Recognition of a Streptomyces DUF7683 domain by a nanobody

The surface covered by the nanobody on its target, a DUF7683 domain-containing protein from Streptomyces, spanned strands bearing phenylalanines, a loop rich in acidic residues, and a largely aliphatic patch beside a helical histidine.

Target sequence: MRFAISRFPKDEDFLESSIDVTSVGADAFSDLVGIPPTELIGDVPLTREHAERILQLTGITLDLEKYDYFLDPTAD

Starting nanobody: EVQLVESGGGLVKPGGSLRLSCAASGFTISSRAMAWFRQAPGKEREFVSAIWLSGYTLYADSVKGRFTISRDNAKNSLYLQMNSLRAEDTAVYYCAAGGSSRRPYRPPSVEVWGQGTLVTVSS

Co-folded model of the target and the binder:
């Protein structure tokens, strides 16, 4: 199972970018979003309450004024 | 053709509860991010709650702790359980299905709207 953080400009309907974060591991994302690892098979929106932990885990700063972000599980 | 049909609206006293249903046809609701919106008279349609394919849920601050969104994939239906209702919850409630961007909380990103069901909270 691979993971990416995807972002969409708030005013647009296209995917702007996607960053591979698979190295973080499913357990850490499961704890963050409150969904068991076996159920992390669909997208999860990332919100302000996730921002600090996402920065710690990935080095990515969420710019929630300009973008919507998602944690996207993908198959290998 | 894809459709969403809401039901369960009605008159209820403040502090009461109501359960809204939204039946989907022409697509499988488990394949889309889904949301509820509401529109009070003279106001813009506002976001209430959403649920994503993962089962993750989001609520507007004004309803958090009182409303619960859920879905039943076997019945292809979306639900909104509304508890501790207040007069300001009076509105037409709409079911919405998101498109490819998976952001049903943005009206321009909604692909399918329901026709709405009226909820009136009054003594």
């Amino acid at each position: 199972m691979r993971f990416a953080i995807s972002r969409f400009p708030k005013d647009e309907d296209f995917l702007e970018s996607s960053i591979d974060v698979t190295s973080v591991g499913a357990d850490a994302f499961s704890d963050l979003v409150g969904i068991p690892p076996t159920e992390l098979i669909g997208d999860v929106p990332l919100t302000r309450e996730h921002a600090e932990r996402i920065l710690q885990l990935t080095g990515i700063t969420l710019d929630l004024e300009k973008y919507d972000y998602f944690l996207d599980p993908t198959a290998d | 053709e894809v459709q969403l049909v809401e039901s369960g609206g009605g008159l209820v006293k403040p502090g009461g509860s109501l359960r809204l249903s939204c039946a989907a046809s022409g697509f499988t609701i488990s394949s889309r991010a889904m949301a509820w919106f509401r529109q009070a008279p003279g106001k813009e349609r506002e976001f209430v709650s959403a649920i994503w394919l993962s089962g993750y849920t989001l609520y507007a601050d004004s309803v958090k702790g009182r409303f619960t969104i859920s879905r039943d994939n076997a019945k292809n239906s979306l639900y909104l359980q509304m508890n501790s209702l207040r007069a300001e919850d009076t509105a037409v409630y709409y079911c919405a299905a998101g498109g490819s961007s998976r952001r049903p909380y943005r009206p321009p990103s909604v692909e399918v709207w329901g026709q709405g069901t009226l909820v009136t909270v009054s003594s």

All structures and changes in binding were computational predictions, and none was checked by experiment. Residues were numbered sequentially along each chain, not by an antibody scheme. The binder met the target through its CDR2 and CDR3 loops. Each variant was made from, and compared with, the best design so far, called the working design.

1. R102Y and R103L replaced adjacent arginines in CDR3. R102 had touched target F8 and formed salt bridges with D43 and D72. R103 had lain against target F8 and F70, hydrogen-bonded to the backbone of P9 and E12, and paired with D13 and D68. With both substitutions in place, the binder was predicted to bind far worse, and no reliable pose emerged. Losing positive charge opposite an acidic surface was a plausible cause, though neither substitution could be blamed individually.

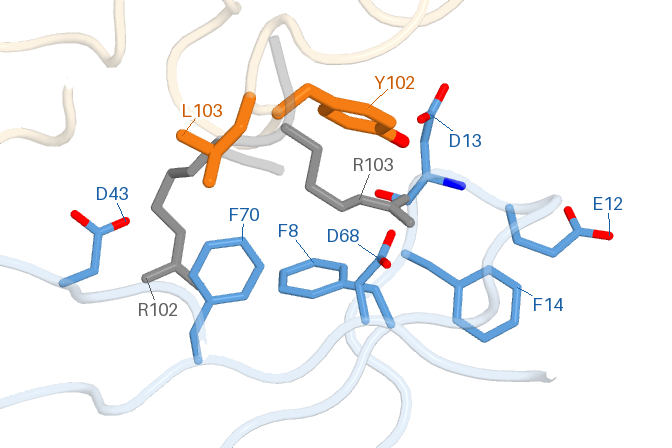
R102Y and R103L overlaid on the earlier pose near target F8, D13, D43 and D68, with old side chains gray, new ones orange and target residues blue. Throughout, dashed lines are the polar contacts of just the one model drawn; the text counts only contacts that most of the models share.

2. S101P changed a CDR3 serine that rested on target F8. In this variant, predicted recognition was about equal to that of the working design, which was retained. Proline kept the F8 contact, suggesting that the hydroxyl was dispensable. Elsewhere, binder S54 lost its contact with target G42 and its hydrogen bond to the D43 backbone.

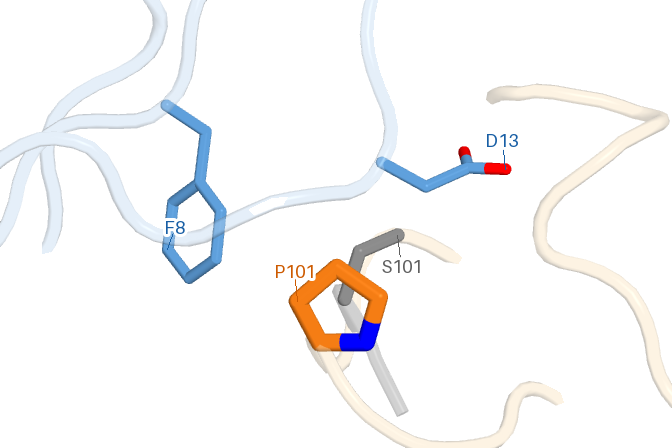
S101P beside target F8 and D13.

3. S109P replaced a CDR3 serine that hydrogen-bonded to target D13. The result was expected to be a far poorer binder, and it could not be placed with confidence. Proline lacks a hydroxyl and restricts the backbone, so either the missing bond or an altered loop shape may have been responsible.

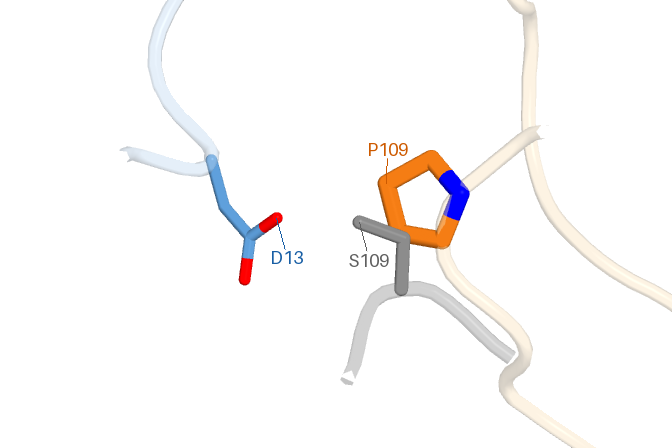
S109P overlaid on the earlier pose beside target D13.

4. Y56N in CDR2 was combined with P108A in CDR3. Y56 had nestled among target V33, I35, V44, P45 and H50, hydrogen-bonding to the histidine, whereas P108 had only grazed target D13. Owing to the pair, the modelled complex weakened greatly, and its geometry became uncertain. Asparagine is too small and polar to cover an aliphatic patch as a ring does, making Y56N the likelier cause, although it was not tested alone.

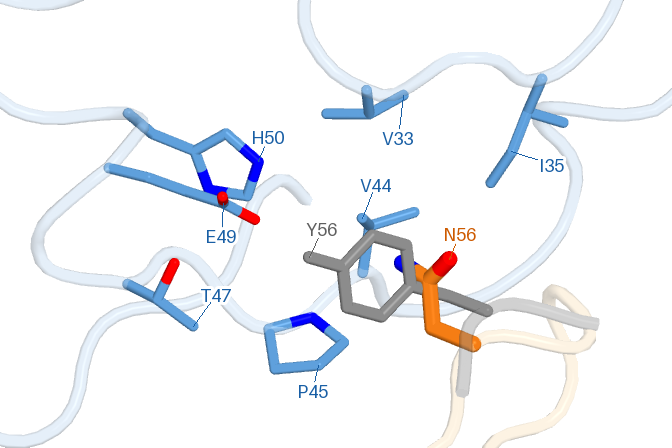
Y56N among target V33, I35, V44, P45 and H50.

5. Y105H altered a CDR3 tyrosine that leaned on target D68 and hydrogen-bonded to it. With histidine in place, computed binding was far worse. No dependable contacts could be read, but the shorter side chain may have failed to reach the carboxylate or to support the surrounding loop.

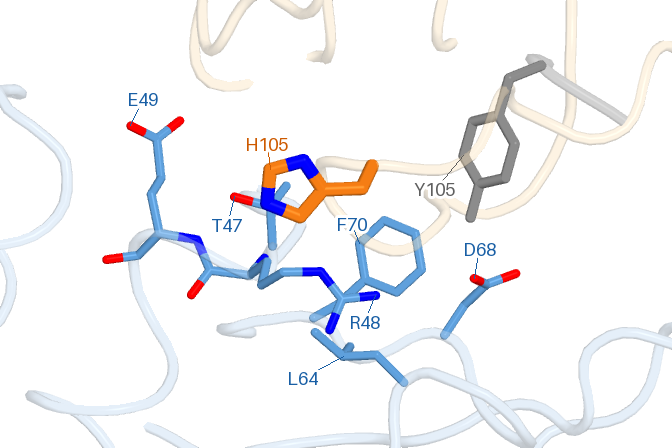
Y105H overlaid on the earlier pose near target T47, D68 and F70.

6. S54T added a methyl group to a CDR2 serine that touched target G42 and hydrogen-bonded to the D43 backbone. Predicted recognition was essentially unchanged, and the substitution was not kept. Threonine lay against target G42 and V44 without the hydrogen bond, so either that bond mattered little or the new packing compensated.

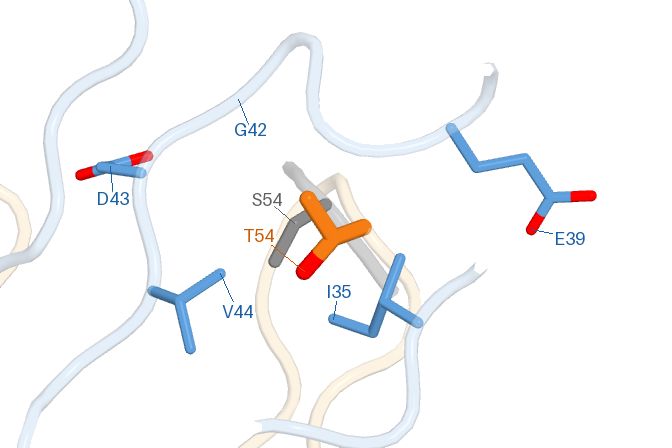
S54T beside target G42, D43 and V44.

7. S101Y put an aromatic ring in place of the serine next to target F8. This gave a poorer predicted binder than the working design, with no well-defined pose. Since proline had been tolerated here, the bulk of tyrosine seemed a likelier problem than the loss of serine.

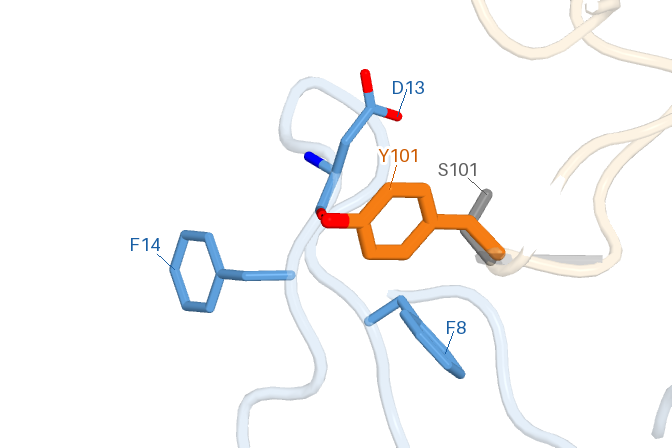
S101Y near target F8, D13 and F14.

8. S54F exchanged the serine beside target G42 and D43 for phenylalanine. Owing to this substitution, the complex was predicted to weaken. The ring's contacts could not be established, but a site that accepted serine and threonine close to the target backbone may have had too little room for it.

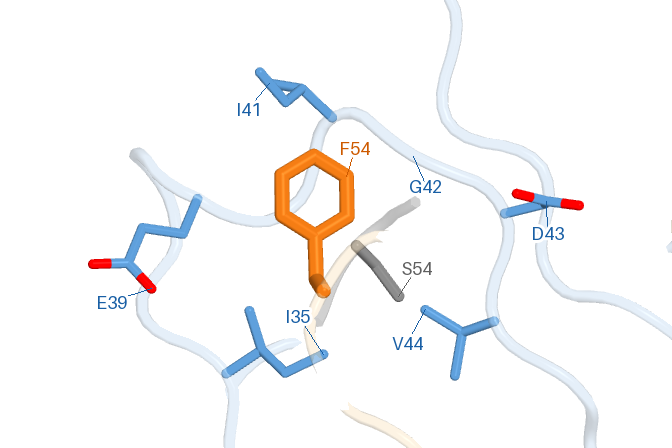
S54F near target I35, G42, D43 and V44.

9. L53Y and S54I changed neighbouring CDR2 residues. L53 had only brushed target G42 and D43, the residues that S54 engaged more closely. With the pair in place, the binder was expected to bind worse, and its placement was unreliable. Enlarging both side chains may have crowded the loop against the target, but their separate effects were unknown.

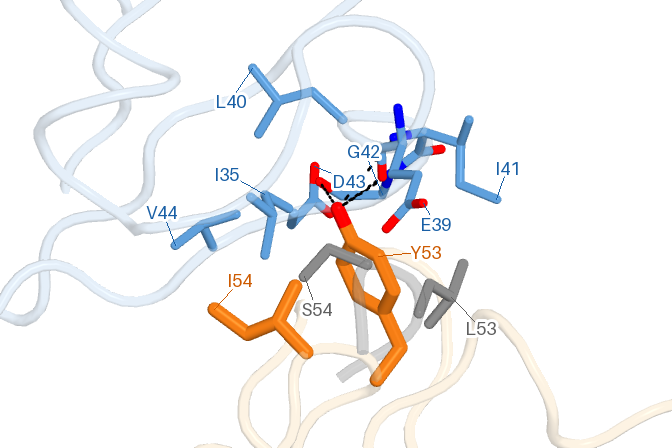
L53Y and S54I near target I35, I41, G42 and D43.

10. S54H and R103M altered both binding loops. S54 had bonded to the backbone of target D43, while R103 had linked target F8 and F70 with the acidic loop and D68. In this variant, computed recognition was poorer than in the working design, and no trustworthy arrangement was found. Methionine offers arginine's flexible stem without its charge or hydrogen-bond donors, and histidine adds bulk, so either could have contributed.

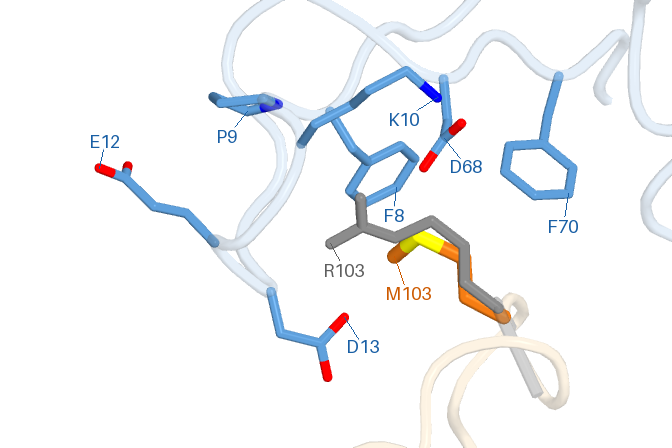
R103M among target F8, P9, E12, D13, D68 and F70.

11. Y56R replaced the tyrosine that covered the target's aliphatic patch and bonded to its H50. Arginine here made for a far poorer predicted binder, whose pose remained unresolved. A flexible, charged side chain probably suited this nonpolar surface badly. Unlike variant 4, this one isolated the importance of binder position 56.

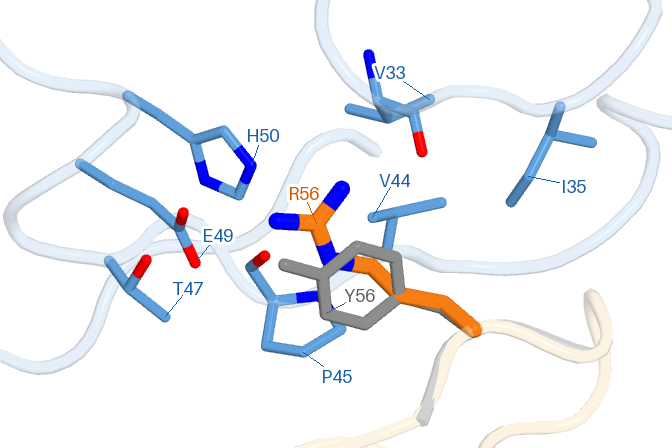
Y56R overlaid on the earlier pose among target V33, I35, V44, P45 and H50.

12. L53V shortened the CDR2 leucine that made only glancing contact with target G42 and D43. Owing to L53V, the modelled complex strengthened, and this variant became the working design. Valine settled against target G42. Glycine leaves the backbone exposed, and a compact, branched side chain may have fitted that surface more closely.

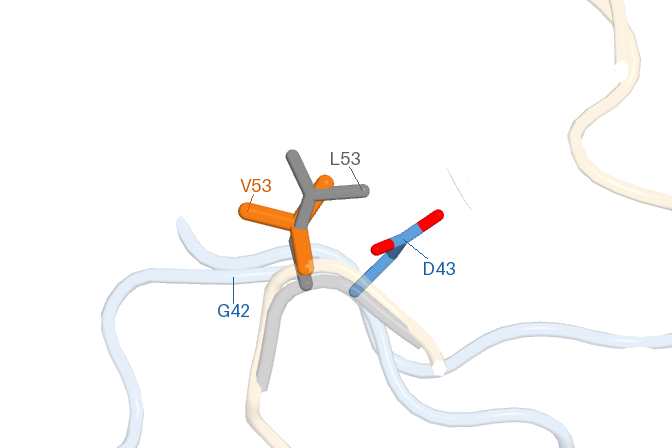
L53V beside target G42 and D43.

13. R102N replaced an arginine that, in the new working design, lay against target F8, D43 and F70 and formed salt bridges with D43 and D72. With asparagine in place, the binder was predicted to bind better, and N102 was carried forward alongside V53. Asparagine only skimmed target D43 and F70, while binder S54 lost its hold on target G42 and the D43 backbone. These contacts did not explain the gain, although the arginine's salt bridges were evidently dispensable in the model.

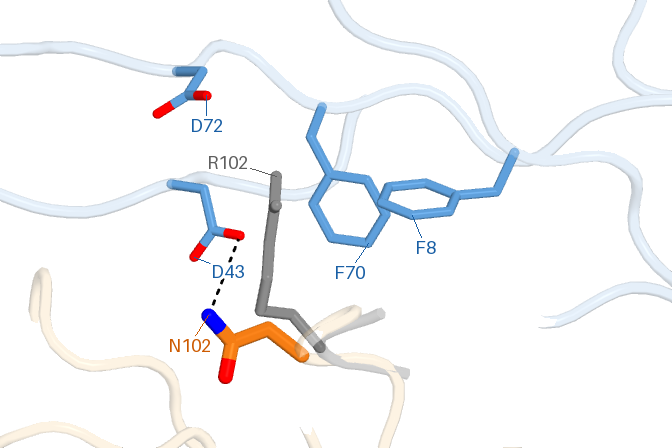
R102N near target F8, D43, F70 and D72.

14. S101P and N102F changed the serine on target F8 and the asparagine at the fringe of target D43 and F70. In this variant, predicted recognition improved, and both substitutions joined the working design. P101 met target F8 and F70, whereas F102 scarcely reached F70. Binder R106 gained contact with target E12 and a hydrogen bond to the D11 backbone. Meanwhile, binder W52 left target F70, R103 lost its salt bridge to target D13, and Y105 lost its hydrogen bond to target D68. The pair may have reseated CDR3 over the target's aromatic residues. Proline alone had been neutral in an earlier background, and neither substitution could take sole credit here.

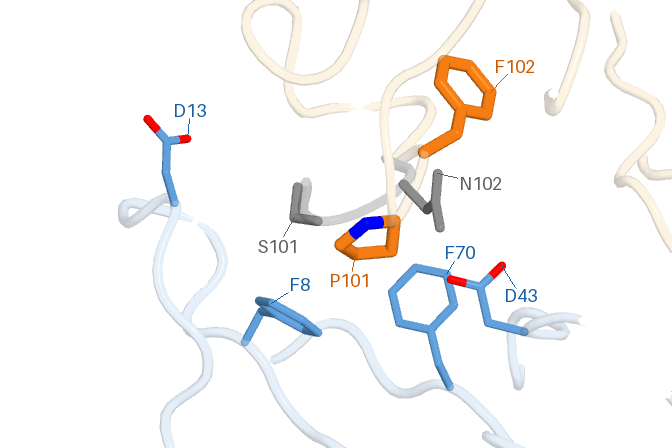
S101P and N102F near target F8, D13, D43 and F70.

15. W52F and V53L altered CDR2, where W52 rested on target P45 and V53 now touched target I41. The resulting binder was computed to be on par with the working design, which stayed unchanged. F52 preserved the P45 contact, while L53 hardly met I41. A smaller ring seemed sufficient to cover the proline, although opposing effects could have cancelled, given the earlier advantage of valine over leucine.

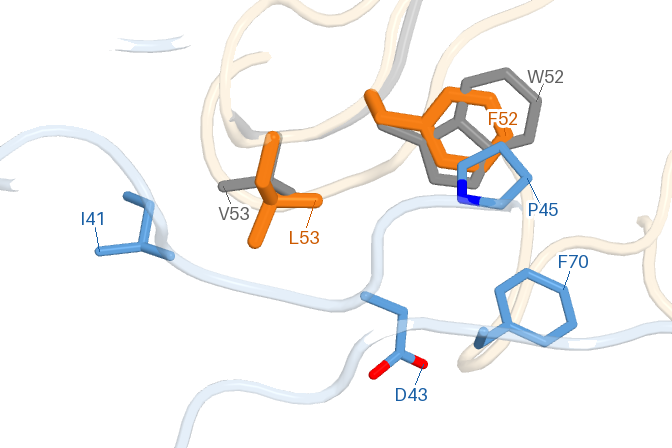
W52F and V53L near target I41, D43, P45 and F70.

16. S54R replaced the CDR2 serine, which by then lay against target I35. Owing to S54R, the complex was predicted to weaken sharply, and serine was retained. No credible pose was obtained. Despite nearby acidic residues on the target, arginine was probably too large, in keeping with the result for phenylalanine and the tolerance of threonine.

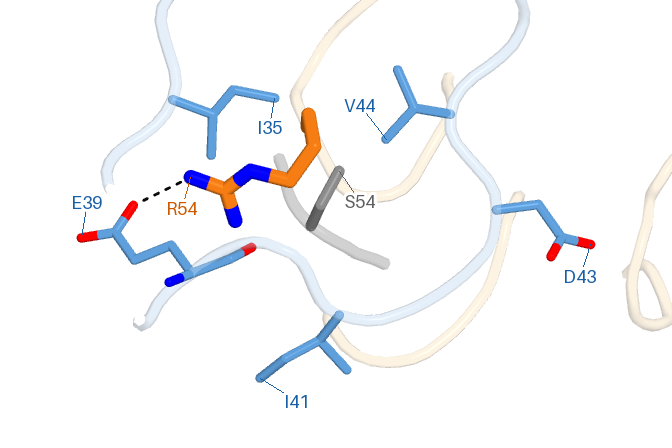
S54R near target I35, E39, I41 and D43.

The best design overall was variant 14, which differed from the start by L53V, S101P and R102F. It was predicted to bind far better than the starting nanobody, and its interface was modelled with confidence.

Final nanobody: EVQLVESGGGLVKPGGSLRLSCAASGFTISSRAMAWFRQAPGKEREFVSAIWVSGYTLYADSVKGRFTISRDNAKNSLYLQMNSLRAEDTAVYYCAAGGSPFRPYRPPSVEVWGQGTLVTVSS

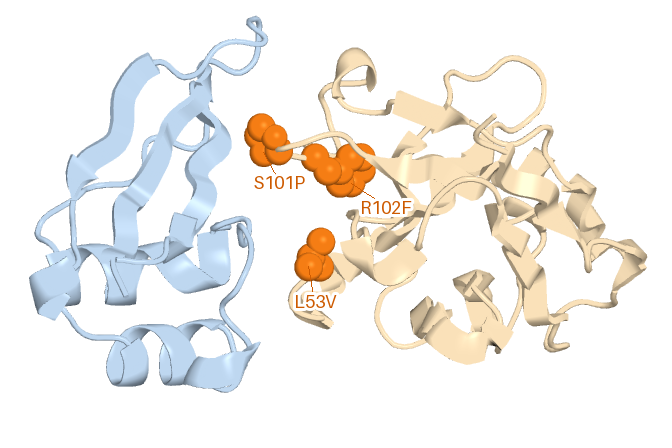
The whole final complex, with the target pale blue, the binder pale orange and the side chains that differ from the start as orange spheres.

In CDR2, the predictions favored aromatic cover for the target's nonpolar patch, with compact residues in between. Binder Y56 lay over target I35, V44 and P45 and hydrogen-bonded to H50. Binder W52 also covered target P45, a role that phenylalanine appeared able to fill. Valine suited position 53, and serine or threonine suited position 54.

In CDR3, they favored a compact residue at 101 against target F8 and F70, and an uncharged one at 102, with proline and phenylalanine the best combination tried. The polar contacts fell to arginines. Binder R103 lay across the target's phenylalanines, bonded to its P9 and E12 backbone and paired with its D68, while binder R106 engaged target D11, E12 and D13. Their importance remained an inference, since R103 was changed only alongside other residues and R106 was never varied.

The predictions argued against bulky residues at binder positions 54 and 101, against giving up Y56, and against Y105H and S109P, even though neither Y105 nor S109 was among the main contacts of the final complex.